A tryptophan sits partway along a helix in this target, a glutamine amidotransferase from Gammaproteobacteria. The same helix presents a glutamine, a glutamate and a histidine, and a hydrophobic strand runs nearby. The binder is a nanobody, and all its structures and changes in binding are predictions rather than measurements.

Target sequence: MRHLPSGAPLDGLIIGGGDDIGTEHYESDVRAKVKSDPARDQLEIAWIEHALRQKLPLLGICRGAQLINVVSGGTLHIDIRKMRRRTYNRPGLLPTKQVFLVDGSTLAGICKRKKLRVNSLHHQAIARLGDGLRLVGRDLDDFTQAVESDSGRNIIGVQWHPEYLFYLPAQFALFRWLVGVSR

Starting nanobody: QVQLVETGGGLVQAGGSLRLSCAASGSIPNILLMGWFRQAPGKEREFVATISALGKYRYYADSVKGRFTISRDNGKNMVYLQMHSLKPEDTAIYYCAAAVPISGGSGSAKWYWGQGTQVTVSS

A model of the two together, with the target as the first chain:
Amino acid sequence: MRHLPSGAPLDGLIIGGGDDIGTEHYESDVRAKVKSDPARDQLEIAWIEHALRQKLPLLGICRGAQLINVVSGGTLHIDIRKMRRRTYNRPGLLPTKQVFLVDGSTLAGICKRKKLRVNSLHHQAIARLGDGLRLVGRDLDDFTQAVESDSGRNIIGVQWHPEYLFYLPAQFALFRWLVGVSR
Amino acid sequence: QVQLVETGGGLVQAGGSLRLSCAASGSIPNILLMGWFRQAPGKEREFVATISALGKYRYYADSVKGRFTISRDNGKNMVYLQMHSLKPEDTAIYYCAAAVPISGGSGSAKWYWGQGTQVTVSS
Repeated sequence: MRHLPSGAPLDGLIIGGGDDIGTEHYESDVRAKVKSDPARDQLEIAWIEHALRQKLPLLGICRGAQLINVVSGGTLHIDIRKMRRRTYNRPGLLPTKQVFLVDGSTLAGICKRKKLRVNSLHHQAIARLGDGLRLVGRDLDDFTQAVESDSGRNIIGVQWHPEYLFYLPAQFALFRWLVGVSR
Repeated sequence: QVQLVETGGGLVQAGGSLRLSCAASGSIPNILLMGWFRQAPGKEREFVATISALGKYRYYADSVKGRFTISRDNGKNMVYLQMHSLKPEDTAIYYCAAAVPISGGSGSAKWYWGQGTQVTVSS
């Protein structure tokens, strides 16, 4: 999370990682137990609600992208490991996975790429998109890997971990975007 | 920045009801969550219930689900805890709390606390 210079509104950045999001926070046909952290879920959901209300820029990373979707009324796949056919389930920090970006999206413009090499550390994934979001990145198994505002707001969610890929210009550009729109 | 004042505590027989109130003042638009925590003698302060700024998200500890209801009145900057079917183990000091964003922290907040109101449930 980065601070704005003195005298500017503070931004919100949701950093995800660790446990699954509890199914109590979104509509699901299955009330299966997942490994989750309800206290963290509560506070991060409240943060996102606050940012949406105050029209603050949002960058959701991994779990943070999933939470933005849930707060917006969307749903998650509880576990995608049995749904993968063309991509590998083993998590890793190295950029060995592919994400295809949507032409004309804000994200594609930031990254200046149609395709990215990304890391993968997740087994939950965005299923139904929340209100005001659009899909802007997908993997070879068509899982949603990136979303952004469909109305020009400064909201981007990515399923991978660009903070571990800061040495790649396209990944670093995402953080430059956040700083630029948070002024 | 946020000031919280609890009322409504007291002595009640087991099976009885109480309604706690919390009046908030100060930086109200910055509040992420408001809620109630409690502390019994010799125990750590524990979560009871929280409600989001717009009232959409309400959370309860397992020990109070179905018996306690959190609500809010944004026009009066009030948060309430309606307690039913009270048990002796609900005896504690009940604290109103508010979480306010911390600059630069994802999922982090500073908690402001009221002075507490005693709830005593006799068997």

Numbering runs sequentially along each chain, not by an antibody scheme. Initially, the nanobody's CDR1 loop lies against target Leu43, Ala46, Trp47 and His50. CDR2 meets residues including Gln42, Ile45 and Glu49, while CDR3 reaches from Trp47 to the strand at Ile14. Each design is compared with its parent, the best design so far.

## Design 1: all three loops

What does L33V/Y59H/I102E do? It badly underperforms the parent in silico. In the parent, Leu33 rests on target Leu43 and Ala46, Tyr59 meets His25 and Gln42, and Ile102 grazes Trp47. The mutant has no reliable pose, but two smaller side chains and a charge near the tryptophan could all weaken packing.

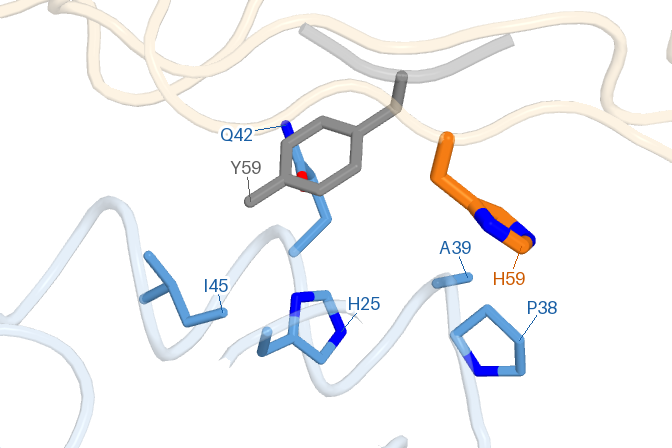
Y59H is shown with the old side chain gray, the new one orange, and target His25, Pro38, Ala39, Gln42 and Ile45 blue. Dashes in these pictures mark polar contacts in a single prediction; a bond that most other predictions lack is treated as absent in the text.

## Design 2: two leucines and a hydroxyl

How does L32V/L54N/Y59F fare? It is inferior by the score. Binder Leu32 spans target Ala46, Trp47 and His50, a reach valine may lack. The other mutations alter the side chains facing target Glu49, Arg53 and Gln42, and an uncertain pose leaves the cause open.

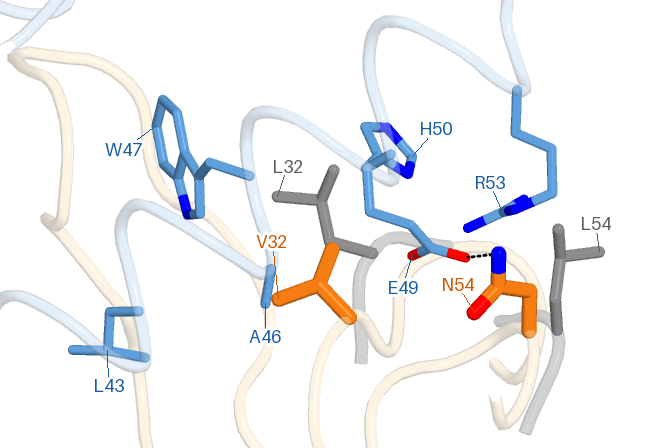
L32V and L54N appear with target Leu43, Ala46, Trp47, Glu49, His50 and Arg53.

## Design 3: bulk in CDR3

What comes of P101Q/G107I/S108F? The calculation strongly disfavors it. All three original residues border target Trp47: Pro101 packs against it, Gly107 brushes it, and Ser108 offers a backbone hydrogen bond. Replacing a rigid proline and a flexible glycine together may reshape the loop, though the new contacts are unresolved.

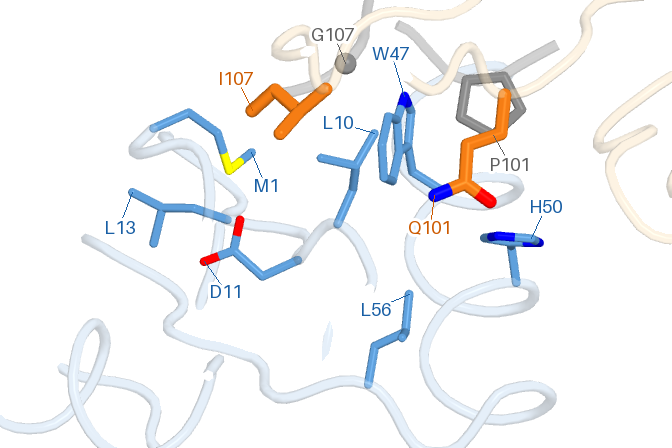
G107I and P101Q are overlaid on the parent's pose beside target Met1, Leu10, Asp11, Leu13, Trp47, His50 and Leu56.

## Design 4: a new proline

Where does L33Q/Y57L/S106P land? Far below the parent by the score. The binder gains a polar group facing target Leu43 and Ala46, loses the ring covering Ile45 and Glu49, and has its backbone constrained beside Ile14. Any of these might contribute, and no dependable pose emerges.

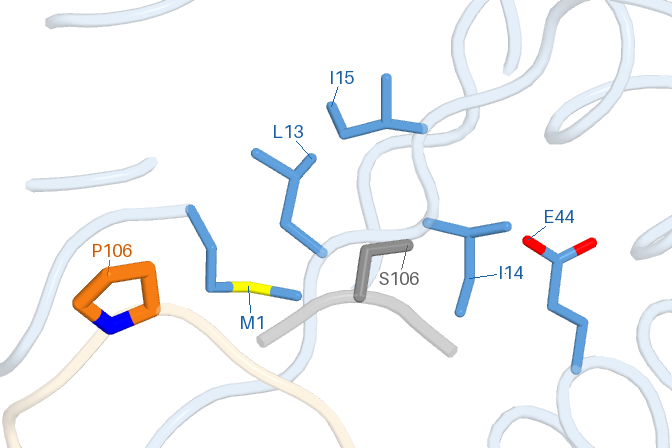
S106P is overlaid on the parent's pose beside target Met1, Leu13, Ile14, Ile15 and Glu44.

## Design 5: arginine and tryptophan

Does L54R/P101V/S103W help? It is heavily disfavored by the calculation. Binder Leu54 lies against target Glu49 and Arg53, so an arginine there could meet repulsion as well as attraction. The proline against Trp47 and His50 also goes, while binder Ser103 has no stable contact to lose. The mutant's placement is uncertain.

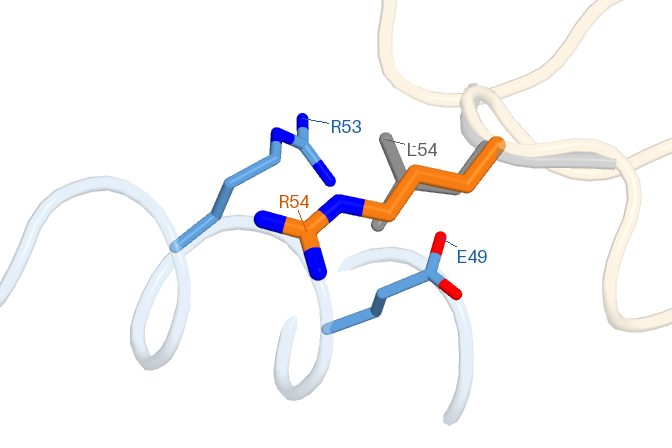
L54R is overlaid on the parent's pose beside target Glu49 and Arg53.

## Design 6: an isomer and two polar residues

What about L32I/Y57N/S103H? It underperforms by a wide margin in silico. Isoleucine branches nearer the backbone than leucine and may fit less well against target Trp47, while asparagine offers Ile45 less surface than tyrosine does. Without a trustworthy pose, both remain inferences.

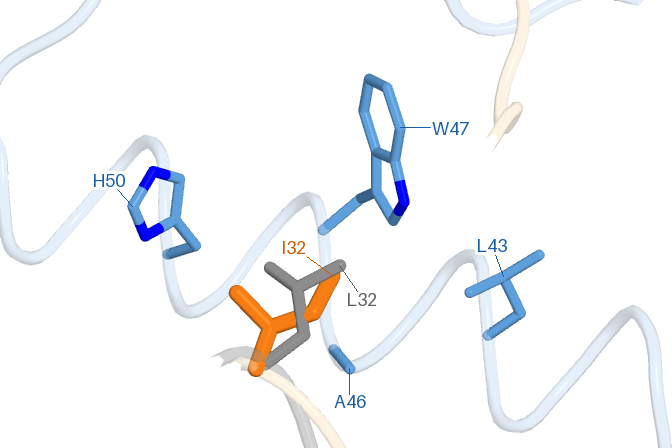
L32I appears with target Leu43, Ala46, Trp47 and His50.

## Design 7: two glutamates

How does N30T/L54E/Y57E compare? By the score it is far inferior. Binder Asn30 only skims target His50, but Leu54 and Tyr57 both lean on Glu49. Two new negative charges beside that glutamate plausibly repel it, although the complex cannot be modelled with confidence.

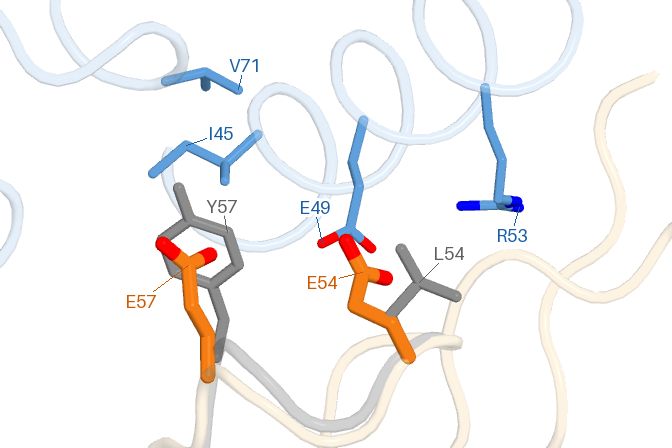
Y57E and L54E are overlaid on the parent's pose beside target Ile45, Glu49, Arg53 and Val71.

## Design 8: two alanines and a lysine

What happens with L32A/L54K/P101A? The calculation disfavors it sharply. Both alanines trim side chains that cover target Trp47 and His50, with leucine giving up more. Lysine could pair with target Glu49 or be repelled by Arg53, and there is no settled pose to show which.

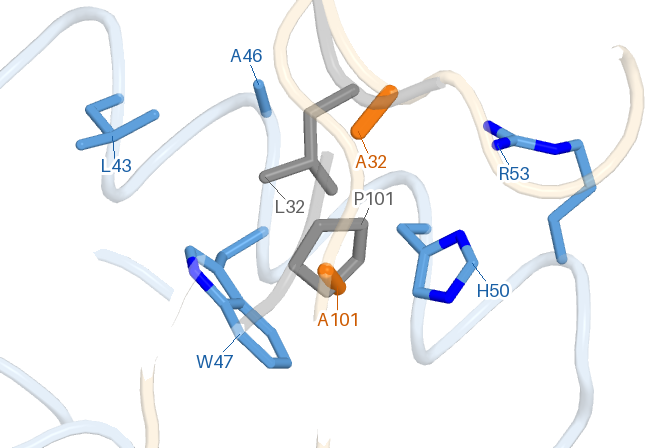
L32A and P101A are overlaid on the parent's pose beside target Leu43, Ala46, Trp47, His50 and Arg53.

## Design 9: within CDR2

Is T50S/S52Y/Y57L an improvement? It greatly underperforms in silico, so the starting nanobody remains the parent. Its Thr50 and Ser52 hydrogen-bond to target Gln42 and Glu49, respectively. Tyrosine may be too long to replace that serine, and the ring over Ile45 disappears again. The new arrangement is unresolved.

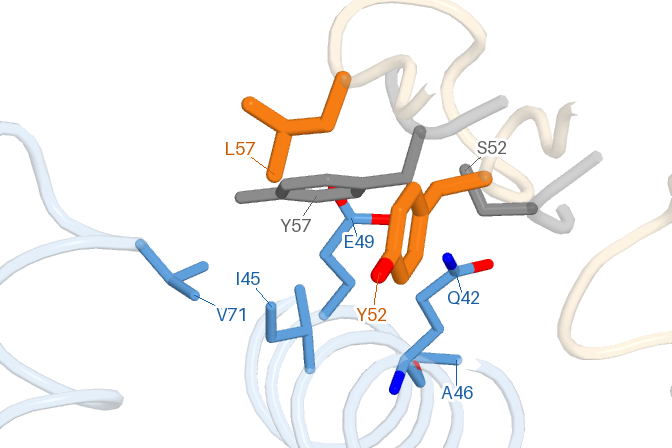
S52Y and Y57L appear with target Gln42, Ile45, Ala46, Glu49 and Val71.

## Design 10: a leucine and two asparagines

What does A99L/S103N/S106N bring? It is superior by the score and becomes the parent. Binder position 99 still only grazes target Leu43, position 103 still has no lasting partner, and position 106 loses its packing against Ile14. These contacts do not explain the gain.

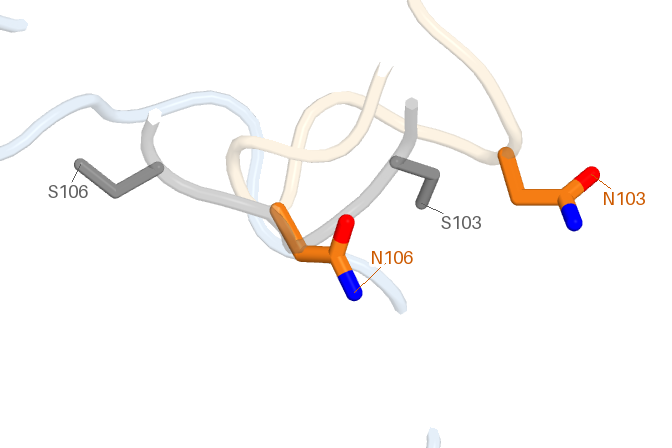
S106N and S103N are shown with the old binder overlaid on the new pose and no target residue near enough to draw.

## Design 11: histidine, serine and glutamate

How does L33H/Y59S/S108E perform? It falls far short of the new parent in silico. There, Leu33 and Tyr59 both press on target Gln42, also reaching Ala46 and His25 respectively, while Ser108 just brushes Trp47. Disturbed packing around Gln42 is a possible cause, with no reliable pose to check it against.

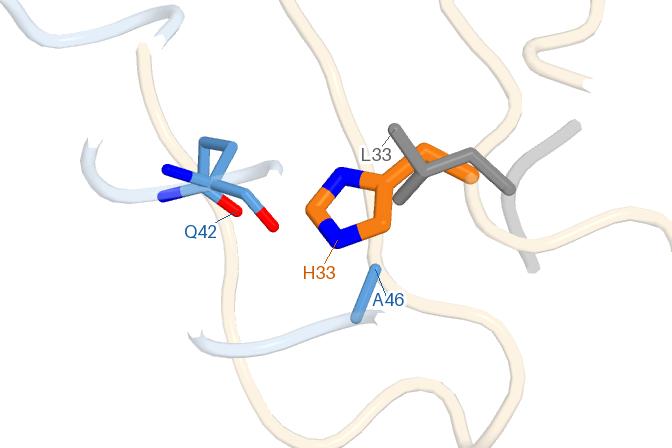
L33H appears with target Gln42 and Ala46.

## Design 12: aspartate and methionine

What follows from P29D/G107M? The calculation favors it, and both mutations carry forward. Where binder Gly107 scarcely reaches target Trp47, Met107 packs against Ile15, Glu44 and Trp47. Its flexible, unbranched side chain seems suited to the space between strand and helix.

Binder Asp29 loses the backbone hydrogen bond that proline makes to target Arg53. Elsewhere, binder Asn30 settles against His50, and Asn106 packs against Ile14 and bonds to its backbone. Methionine is an appealing explanation, but neither mutation is tested alone.

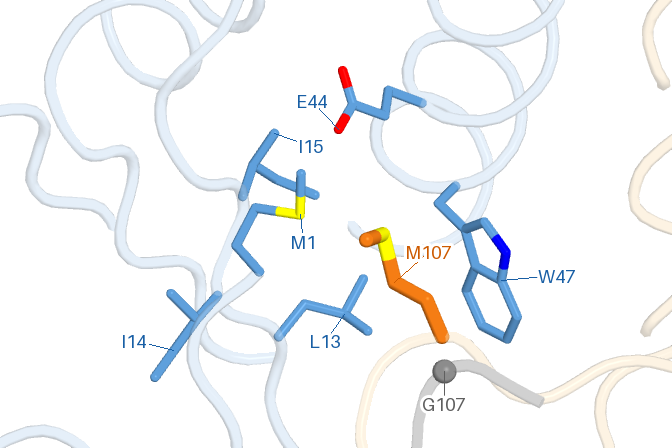
G107M appears with target Met1, Leu13, Ile14, Ile15, Glu44 and Trp47.

## Design 13: across CDR2 and CDR3

Where does L54S/Y57F/G104V stand? It outperforms the parent in silico and replaces it. Binder Leu54, by now only lightly touching the target, gives way to a serine that hydrogen-bonds to Glu49 through both backbone and side chain. Phe57 keeps tyrosine's contact with target Ile45 and adds Glu49 and Val71. Val104 nestles against target Asp11, Gly12, Leu13 and Leu56, where glycine has no steady contact.

Together these gains appear to outweigh the loss of binder Tyr59's contact with His25 and Asn106's hold on Ile14.

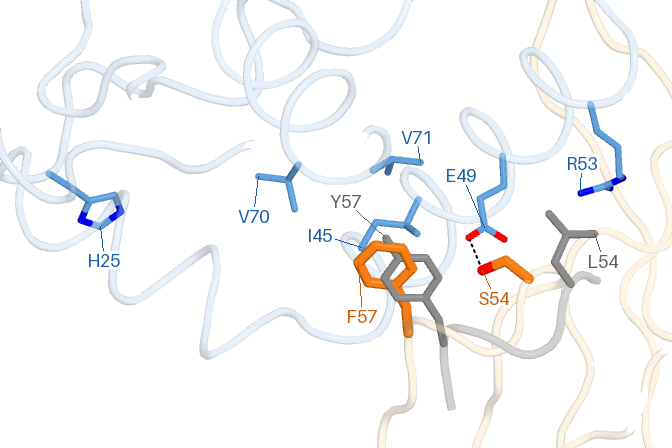
Y57F and L54S appear with target His25, Ile45, Glu49, Arg53, Val70 and Val71.

## Design 14: isoleucine, threonine and serine

What is the effect of L33I/S52T/A109S? It is roughly level by the score, and the parent stays. Binder Ile33 retains target Ala46 but loses Gln42. Thr52 preserves the hydrogen bond to Glu49 and adds packing against Ala46, while position 109 still skims Trp47. Lost backbone bonds, from binder Asp29 to Gln54 and Ala53 to Glu49, may offset the added packing.

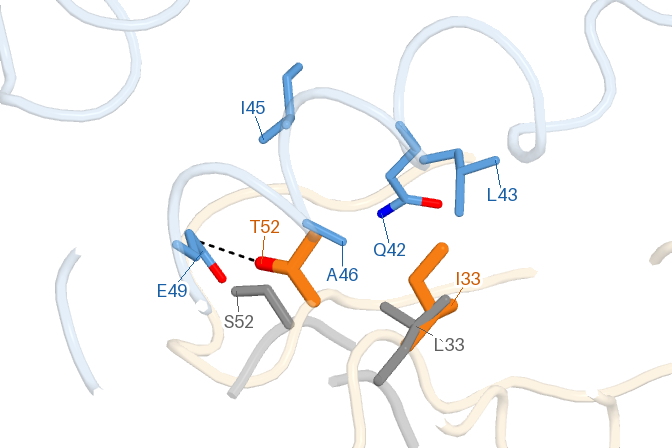
L33I and S52T appear with target Gln42, Leu43, Ile45, Ala46 and Glu49.

## Design 15: threonine, alanine and glutamate

How does S52T/P101A/S108E turn out? The calculation has no clear preference, so the parent is kept. Binder Thr52 again bonds to target Glu49, while Ala53 loses its bond. Ala101 covers Trp47 as proline does and adds His50, and position 108 remains marginal. P101A and S108E are tolerated here, suggesting that their companion mutations matter more in designs 8 and 11, though the parents differ.

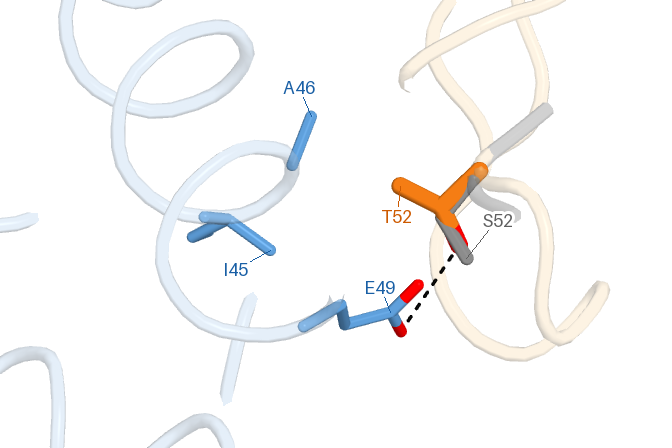
S52T appears with target Ile45, Ala46 and Glu49.

## What this target wants

Design 13 is the best overall, far superior to the start by the score and with a confidently predicted interface. It carries P29D/L54S/Y57F/A99L/S103N/G104V/S106N/G107M.

Final nanobody: QVQLVETGGGLVQAGGSLRLSCAASGSIDNILLMGWFRQAPGKEREFVATISASGKFRYYADSVKGRFTISRDNGKNMVYLQMHSLKPEDTAIYYCAALVPINVGNMSAKWYWGQGTQVTVSS

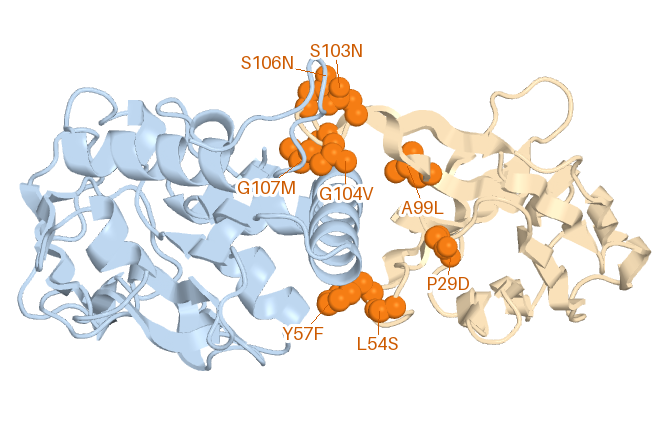
The final complex shows the target in pale blue and the binder in pale orange, with side chains that differ from the start as orange spheres.

The predictions favor hydrophobic cover around target Trp47, supplied by binder Leu32, Met107 and a compact proline or alanine at 101, with Val104 extending onto the neighbouring strand and loops. At target Glu49 they favor small hydrogen-bond donors, serine or threonine at binder position 52 and serine at 54, beside an aromatic ring at 57 that also covers Ile45. Binder Leu33, Thr50 and Tyr59 surround target Gln42, and the CDR1 backbone bonds to Arg53 and Gln54.

Disfavored designs replace binder Leu32 or Tyr59, remove the ring at 57, or put a polar residue at 33, a bulky one at 52 or a charge at 54. Because mutations always come in groups, these are patterns rather than isolated effects. Overall, the predictions favor preserving the packing along the helix, giving Glu49 short polar partners, and adding hydrophobic reach from CDR3.